# Mutating a minibinder against a Roseobacteraceae helix-turn-helix domain protein

Target, a helix-turn-helix domain protein from Roseobacteraceae: MTMALPFLSVTDCARHFSFSERTVYEMIKSGELRAEKFGSYLIAWPDAWACEQGPVPRPELYMRYMSDLLSRQALARRSGRSLRTVDRWLDSGLPTRNVRASVRVNPVDAAEWLRGKYGTSIRLNRLLACGTAPPVPQNA

Starting binder: MPPDLSKMSIQELIIYIGRAGSASPDFPENLHRLVARVREKAKTPEGREEVKRELIELGERLQREAAQ

Modelled complex:
């Protein structure tokens, strides 16, 4: 039986933000991240998105923004490029959804931007191979 | 016939949303419906205990189904 989860556990939220669980607990305790405790913490997706420095997702884009965010290092690894290249992309306007002071990038946003910038000369398959396929096609 | 979501328990609503999947066109509305219901219950200690009980029961149900 497969279920889509409308809530994040602390573990799920840490994976989504690319943070440690300790950092997520700190965000909850400080009030930066709203969570409800029912034995364990449950975090609603709109409350997680409220921590991200970027547009609030429109309903048709919810699935896209349920994708785990990438750190600079993860983006470099997934794109097969150096950290220096990733930093050049950021300087050139690569969209971000930063959380706290950390650079974070939605993989679908990155793939879309990179395709627009470099066309078919850049391989995006590893970037889009995560288990959270967006409702909006990226490599079209 | 579409089910009347207003009459579902929190446990039933979670199962319904999960089975429909996040790609369902109704997912955004139903996510907000569930979140609003949980937040309303969380305003009182009695409501928090009710939600906790339903989540425990849901977890036990899912464990039984996975073991089959």
């Amino acid at each position: 039986m497969t279920m889509a989860l409308p809530f994040l556990s602390v573990t799920d939220c840490a994976r989504h933000f690319s943070f440690s669980e300790r950092t997520v607990y700190e965000m909850i305790k400080s009030g930066e991240l709203r969570a409800e405790k029912f034995g364990s913490y449950l975090i609603a997706w709109p409350d997680a998105w409220a921590c991200e420095q970027g547009p609030v997702p429109r309903p048709e884009l919810y699935m896209r923004y349920m994708s785990d965010l990438l750190s600079r290092q993860a983006l470099a690894r997934r794109s097969g490029r150096s950290l220096r290249t990733v930093d050049r992309w950021l300087d050139s306007g690569l969209p971000t959804r930063n959380v706290r002071a950390s650079v974070r990038v939605n993989p679908v946003d990155a793939a879309e931007w990179l395709r627009g910038k470099y066309g078919t000369s850049i391989r995006l398959n590893r970037l889009l191979a995560c288990g959270t396929a967006p409702p909006v096609p990226q490599n079209a | 016939m579409p089910p009347d979501l207003s009459k579902m328990s929190i446990q039933e609503l979670i199962i319904y949303i999960g089975r429909a999947g996040s790609a369902s066109p109704d997912f955004p509305e139903n996510l907000h419906r569930l979140v609003a219901r949980v937040r309303e219950k969380a305003k009182t200690p009695e409501g928090r205990e009710e939600v906790k009980r339903e989540l425990i029961e849901l977890g036990e149900r899912l464990q039984r189904e996975a073991a089959q």

All structures, and all verdicts on whether binding rose, fell or held steady, came from computation rather than measurement.

## R19I/S22Y/R39W/A42W

The first candidate, R19I/S22Y/R39W/A42W, greatly underperformed the starting binder in silico. No reliable bound arrangement emerged. Originally, binder R19 had no consistent partner, S22 lay against target M66, and A42 against target F38. Binder R39 formed a salt bridge with target D47 while resting beside the like-charged R34. Losing that bridge or crowding the interface with aromatic rings could have been responsible. The starting binder remained the current lead.

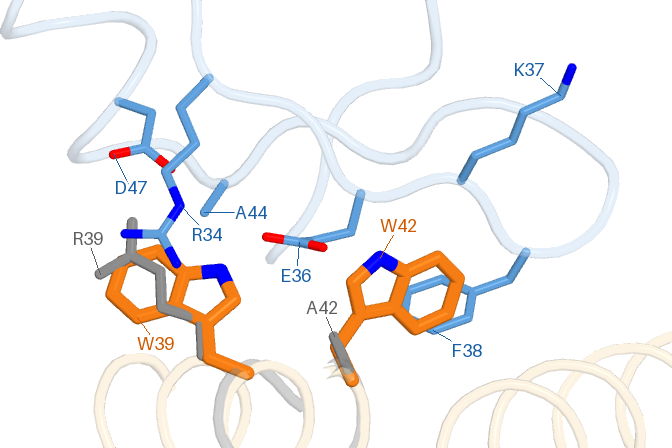
R39W and A42W overlaid on the earlier pose near target R34, F38 and D47, with old side chains gray, new ones orange and target residues blue. The close-ups each come from a single predicted structure, whose polar contacts are dashed; the text follows the consensus of the predictions, so the two can differ.

## L31F/V51M

Predicted affinity was lower for L31F/V51M, and the pair was dropped. In binder helix 2, F31 kept leucine's contacts with target P6, W45 and P46 and added W49, Y62 and M66. In helix 3, M51 met target F38 as valine had. However, binder F27 lost target M66, binder P28 lost target Y62, and binder R48 lost its salt bridge to target E36. The larger ring may have displaced its neighbors, although neither mutation was tested alone.

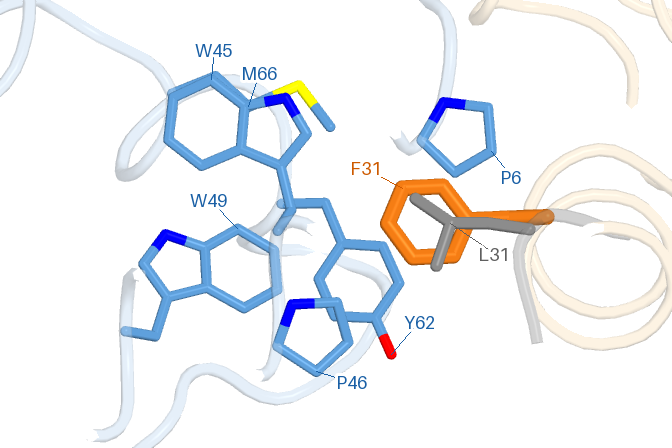
L31F among target P6, W45, P46, W49, Y62 and M66.

## F27Y/R39H

F27Y/R39H was computed to be strongly unfavorable and was discarded. The complex could not be modelled with confidence. Tyrosine added a hydroxyl to a binder ring that had nestled against target Y62 and M66, while the shorter, mostly neutral histidine was a poor substitute for arginine opposite target D47. Either could have contributed.

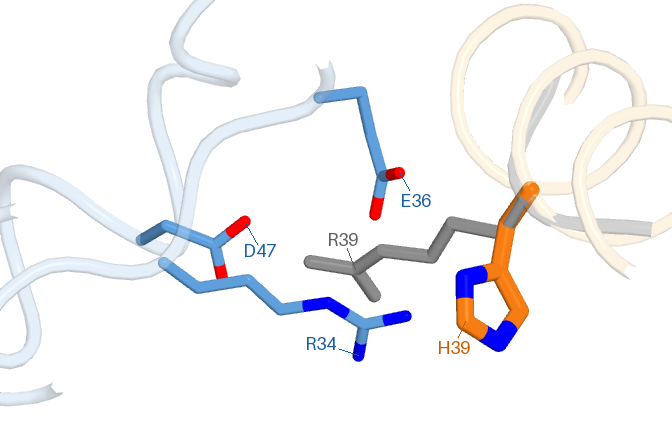
R39H superimposed on the earlier pose, with target R34, E36 and D47.

## Q11K

Q11K left predicted affinity essentially unchanged and was not adopted. Neither glutamine nor lysine at this helix 1 position consistently reached the target, which probably explained the tolerance for an added charge.

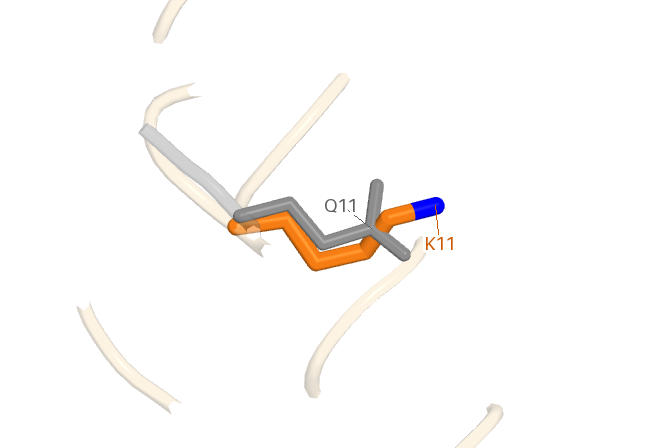
Q11K, with no target residue close enough to be drawn.

## V51E

V51E was predicted to diminish binding, so valine stayed. Both side chains touched target F38, but a carboxylate is a poor partner for a nonpolar ring and is costly to shield from water. The salt bridge between binder R48 and target E36 also disappeared.

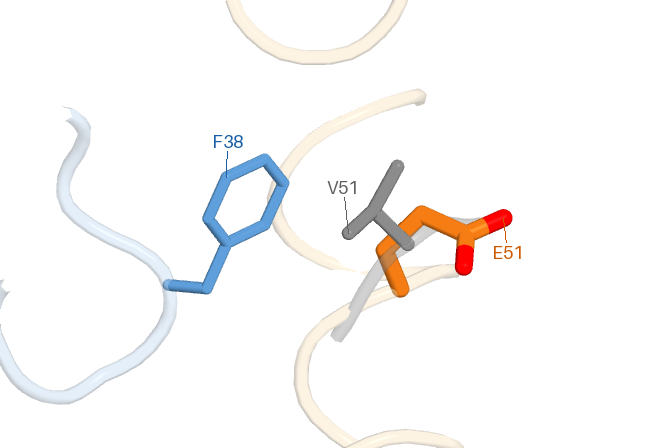
V51E beside target F38.

## R48E

R48E performed on a par with the current lead in silico and was not retained. In helix 3, arginine had formed a salt bridge with target E36, hydrogen-bonded to the backbone of K37 and leaned on F38. Glutamate kept only the F38 contact. Binder R39 took up a salt bridge with target E36, perhaps compensating for the charge reversal.

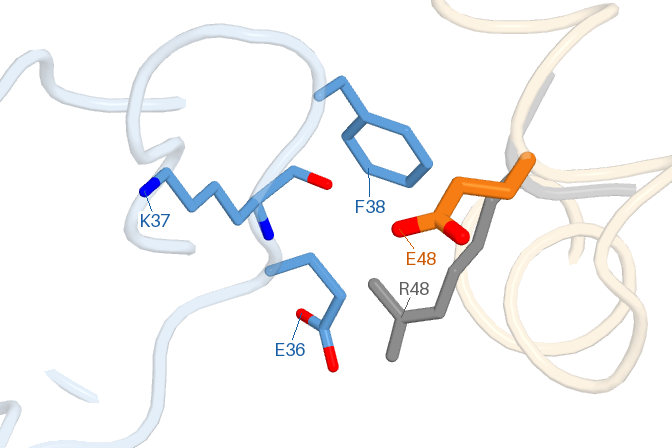
R48E near target E36, K37 and F38.

## F27W

F27W underperformed the current lead in silico and was set aside. At this helix 2 position, tryptophan preserved phenylalanine's contacts with target Y62 and M66, reached A4 and P6, and hydrogen-bonded to the A4 backbone. These gains did not explain the result, though the larger ring may have fitted with some strain.

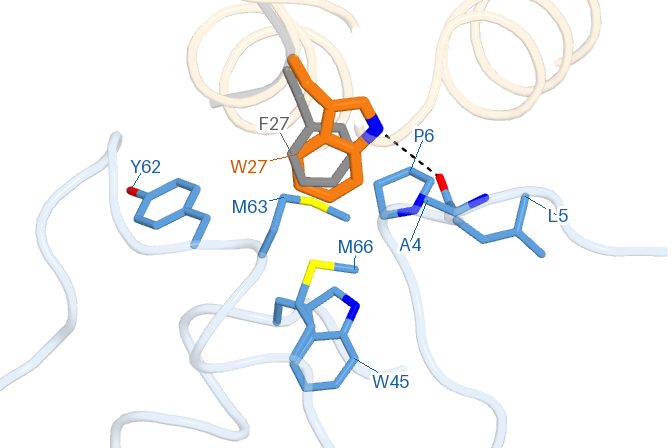
F27W with target A4, P6, Y62, M66 and nearby residues.

## I15L

I15L was computed to be neutral, and isoleucine was kept. A glancing contact from binder helix 1 to target M3 became a fuller one, but exchanging these equally sized hydrophobic side chains apparently mattered little.

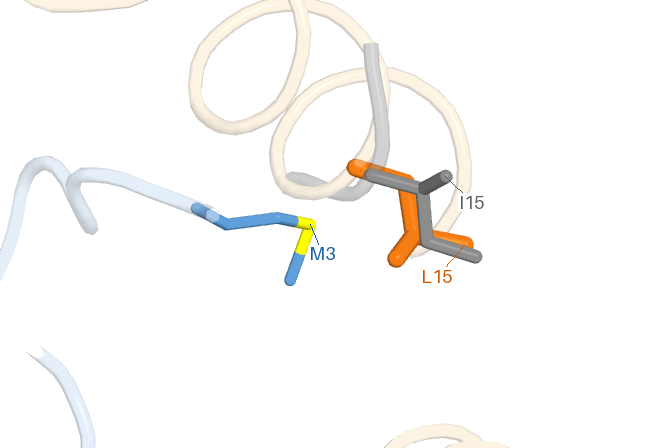
I15L next to target M3.

## G18V/V35I

Predicted affinity was higher for G18V/V35I, which became the current lead. In binder helix 1, G18 had only grazed target M3 and A4, whereas valine settled against M3 and L5. In helix 2, I35 retained valine's contacts with target F7 and A44 and extended to P46. Binder I14 also gained target P6, while binder L31 exchanged target W45 and P46 for Y62. Both mutations plausibly filled nonpolar space, but their contributions were not separated.

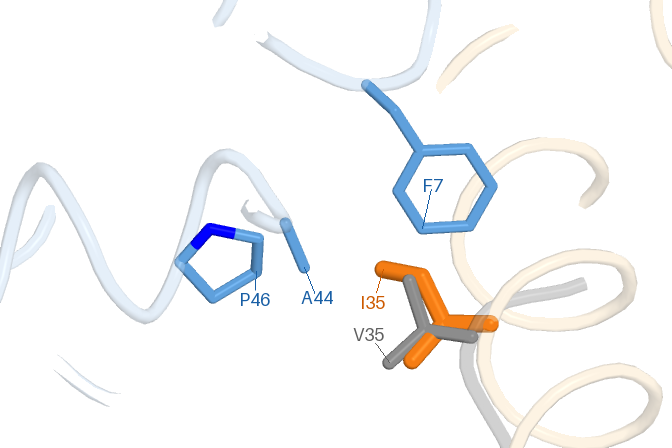
V35I against target F7, A44 and P46.

## S22P

S22P was predicted to boost binding and was carried forward in a new lead. Serine, in the loop between binder helices 1 and 2, had touched target M66. Proline contacted both M63 and M66. Its nonpolar ring probably suited these methionines, and its restricted backbone may have steadied the loop.

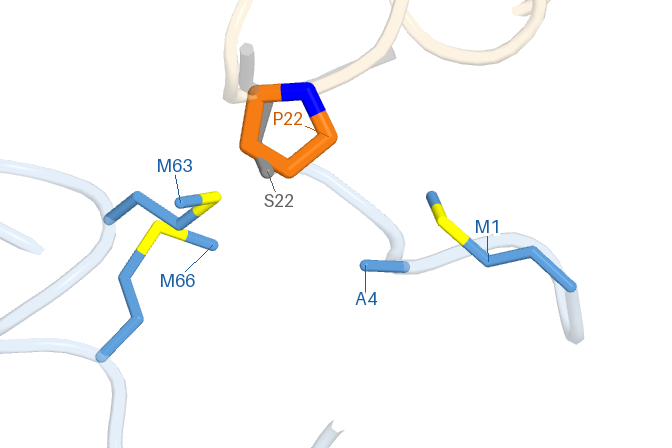
S22P near target M1, A4, M63 and M66.

## V18A/E29A

With V18A/E29A, predicted affinity stayed about level, so the current lead stood. Binder A18 kept target M3 but lost L5, while binder I17 gained target P6. Position 29 in helix 2 had no lasting target contact as either residue. Valine's extra bulk at position 18 therefore seemed dispensable.

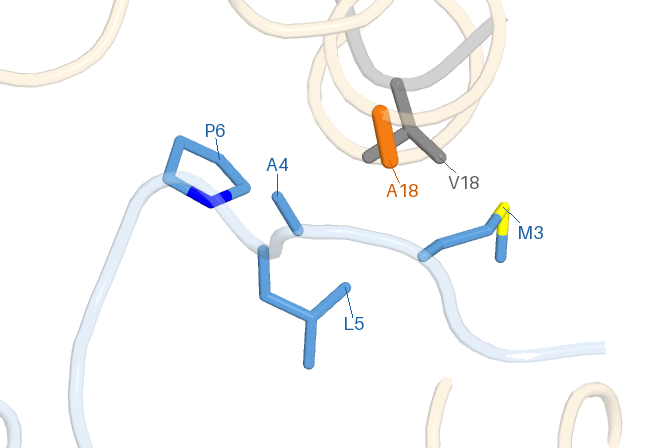
V18A alongside target M3, A4, L5 and P6.

## P28M/R39M

P28M/R39M underperformed by a wide margin in silico and was rejected. It yielded no dependable pose. Binder P28 had rested against target P59 and Y62, and methionine replaced its rigid ring with a flexible chain. Binder M39 could not form a salt bridge with target D47. This loss recurred in every candidate that replaced R39, although another mutation always accompanied it.

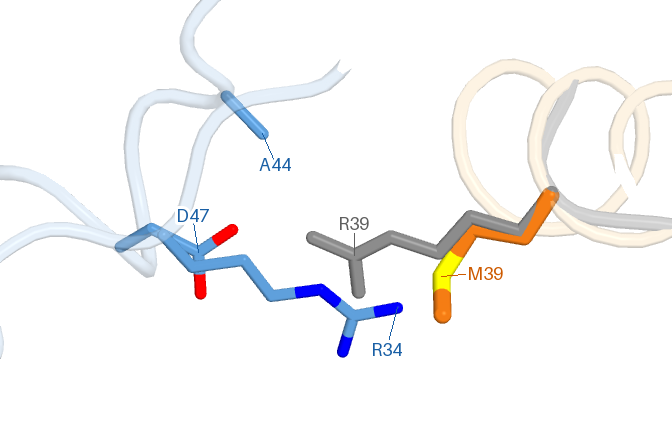
R39M placed on the earlier pose, with target R34, A44 and D47.

## I14E/P22E

Predicted affinity was far lower for I14E/P22E, and neither mutation was kept. Binder I14 had lain against target P6, but glutamate only brushed L5 and P6. Binder E22 retained target M63 and reached A4 but gave up M66. Binder V18 also lost target L5. Placing carboxylates against these nonpolar surfaces was a likely cause.

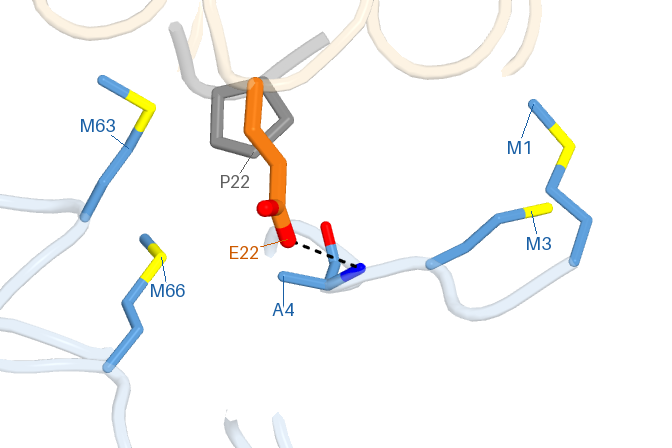
P22E with target M1, M3, A4, M63 and M66.

## M1P/Y16E/V18A/H32D

M1P/Y16E/V18A/H32D was predicted to diminish binding sharply, leaving the current lead in place. Binder positions 1 and 16 had no regular target partners before or after, and A18 again lost target L5. In helix 2, H32 had both hydrogen-bonded to and packed against target Y62, which aspartate scarcely reached. This made H32D the likeliest cause, though Y16E might have affected the binder's own fold.

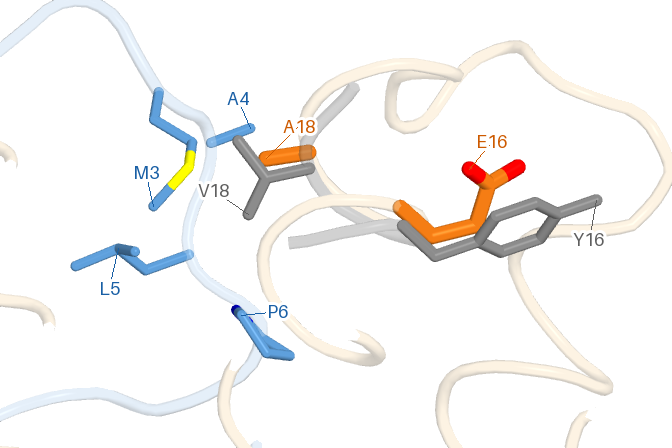
V18A and Y16E, shown with target M3, A4, L5 and P6.

## Q11K

On the current lead, Q11K again made no appreciable difference to predicted affinity and was left out. Binder position 11 still lacked a stable target contact with either side chain.

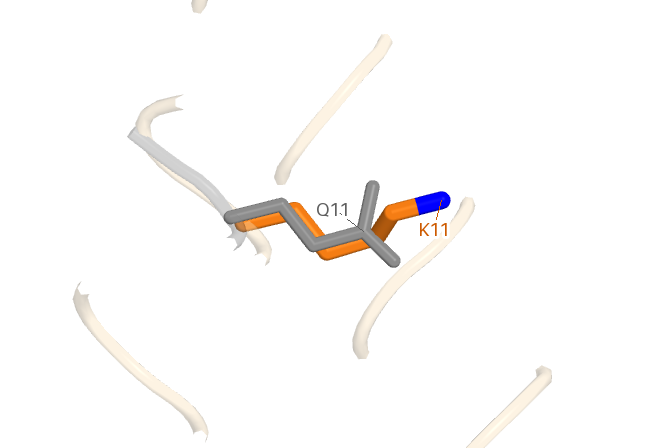
Q11K, with no target residue within drawing range.

## M1P

M1P matched the current lead in silico and was not taken forward. The binder's N-terminal residue did not engage the target consistently as methionine or proline, so there was apparently little to gain or lose.

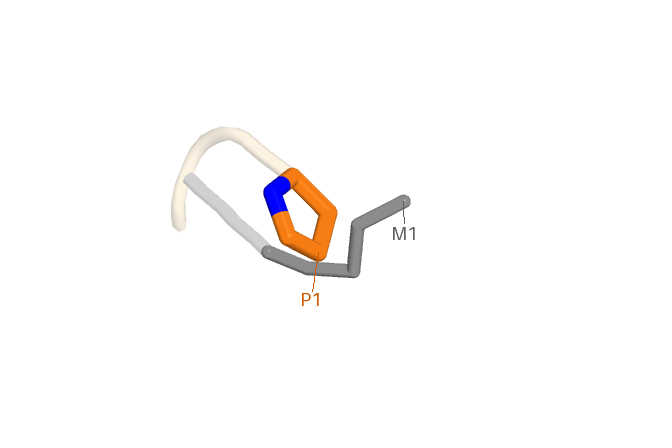
M1P, with no target residue near enough to show.

## V18A/P22M/P28Q/V51T

V18A/P22M/P28Q/V51T was computed to be highly unfavorable and was abandoned. The binder shifted on the target. Binder M22 still touched target M63 and M66, and binder T51 still met target F38, but binder A18 lost target L5 and binder Q28 kept target P59 without Y62. Removing both prolines may have loosened the region around the loop, while threonine brought a hydroxyl toward a nonpolar ring.

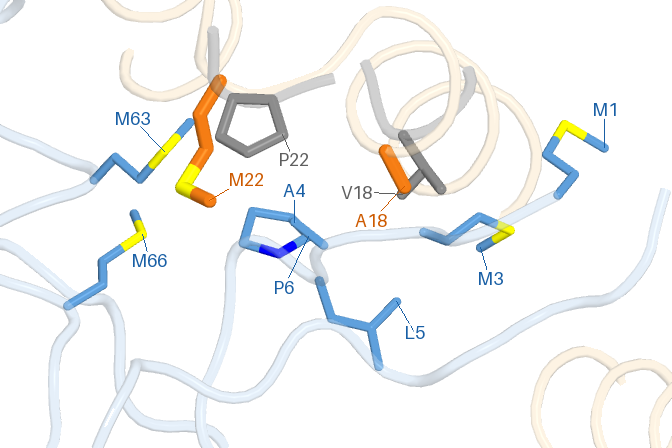
P22M and V18A near target M3, L5, M63, M66 and their neighbors.

## E12D/L13A/V18A/E29A

E12D/L13A/V18A/E29A outperformed the current lead in silico and replaced it. Binder positions 12, 13 and 29 made no steady target contacts before or after. This time binder A18 held both target M3 and L5 and formed a backbone-to-backbone hydrogen bond with A4. Binder I14, I15 and I17 gained target F7, M3 and P6, respectively. Binder H32 stopped packing on target Y62 but kept its hydrogen bond. Because V18A/E29A had been neutral, adding E12D/L13A may have helped helix 1 settle against the target, perhaps together with the smaller residue 18.

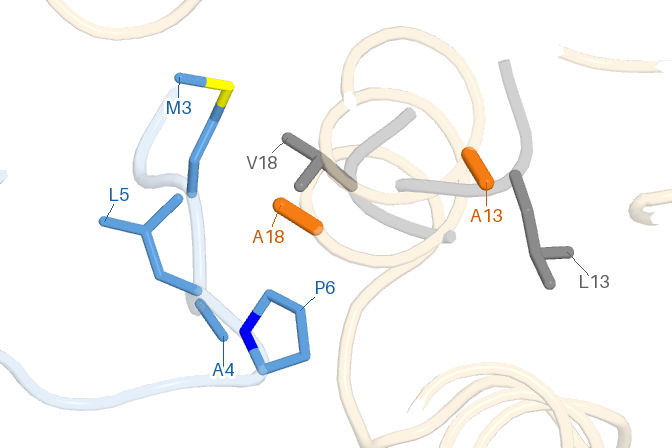
V18A and L13A, shown with target M3, A4, L5 and P6.

## The resulting design

The best design overall carried E12D/L13A/G18A/S22P/E29A/V35I relative to the start. Its predicted affinity was far higher, and its interface was modelled with confidence.

Final binder: MPPDLSKMSIQDAIIYIARAGPASPDFPANLHRLIARVREKAKTPEGREEVKRELIELGERLQREAAQ

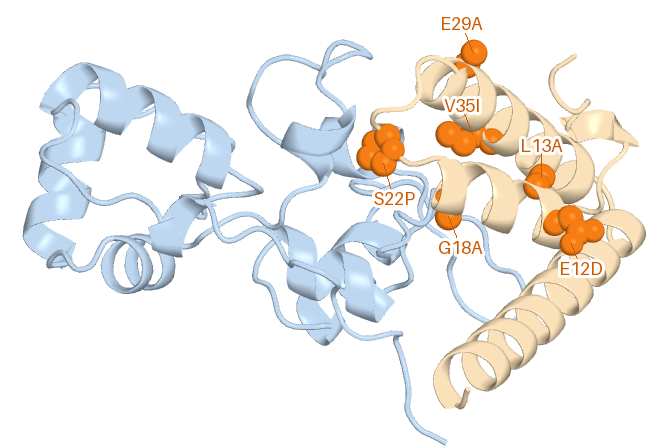
The whole final complex, with the target pale blue, the binder pale orange and side chains that differ from the start as orange spheres.

## What the predictions favored against this target

The predictions favored a closely fitted, largely nonpolar interface. The target's N-terminal stretch, M3 to F7, was covered by binder I14, I15, I17, L31, L34 and I35, with a small alanine at position 18 beside its backbone. The target surface formed by P59, Y62, M63 and M66 suited proline at binder positions 22 and 28 and phenylalanine at 27. Target F38 was surrounded by binder V38, A42, V51, L55 and the long side chains of R48 and K52, with valine preferred over glutamate at 51.

The polar interactions that appeared worth preserving were the hydrogen bond from binder H32 to target Y62 and the salt bridge from binder R39 to target D47, although neither position was mutated alone. Binder positions 1, 11 and 48 tolerated the substitutions tried.

The predictions argued against carboxylates facing nonpolar target residues, as at binder position 51 and, less certainly, 14 and 22. They also disfavored a larger ring at position 27 and possibly at 31, where additional contacts came with lower predicted affinity.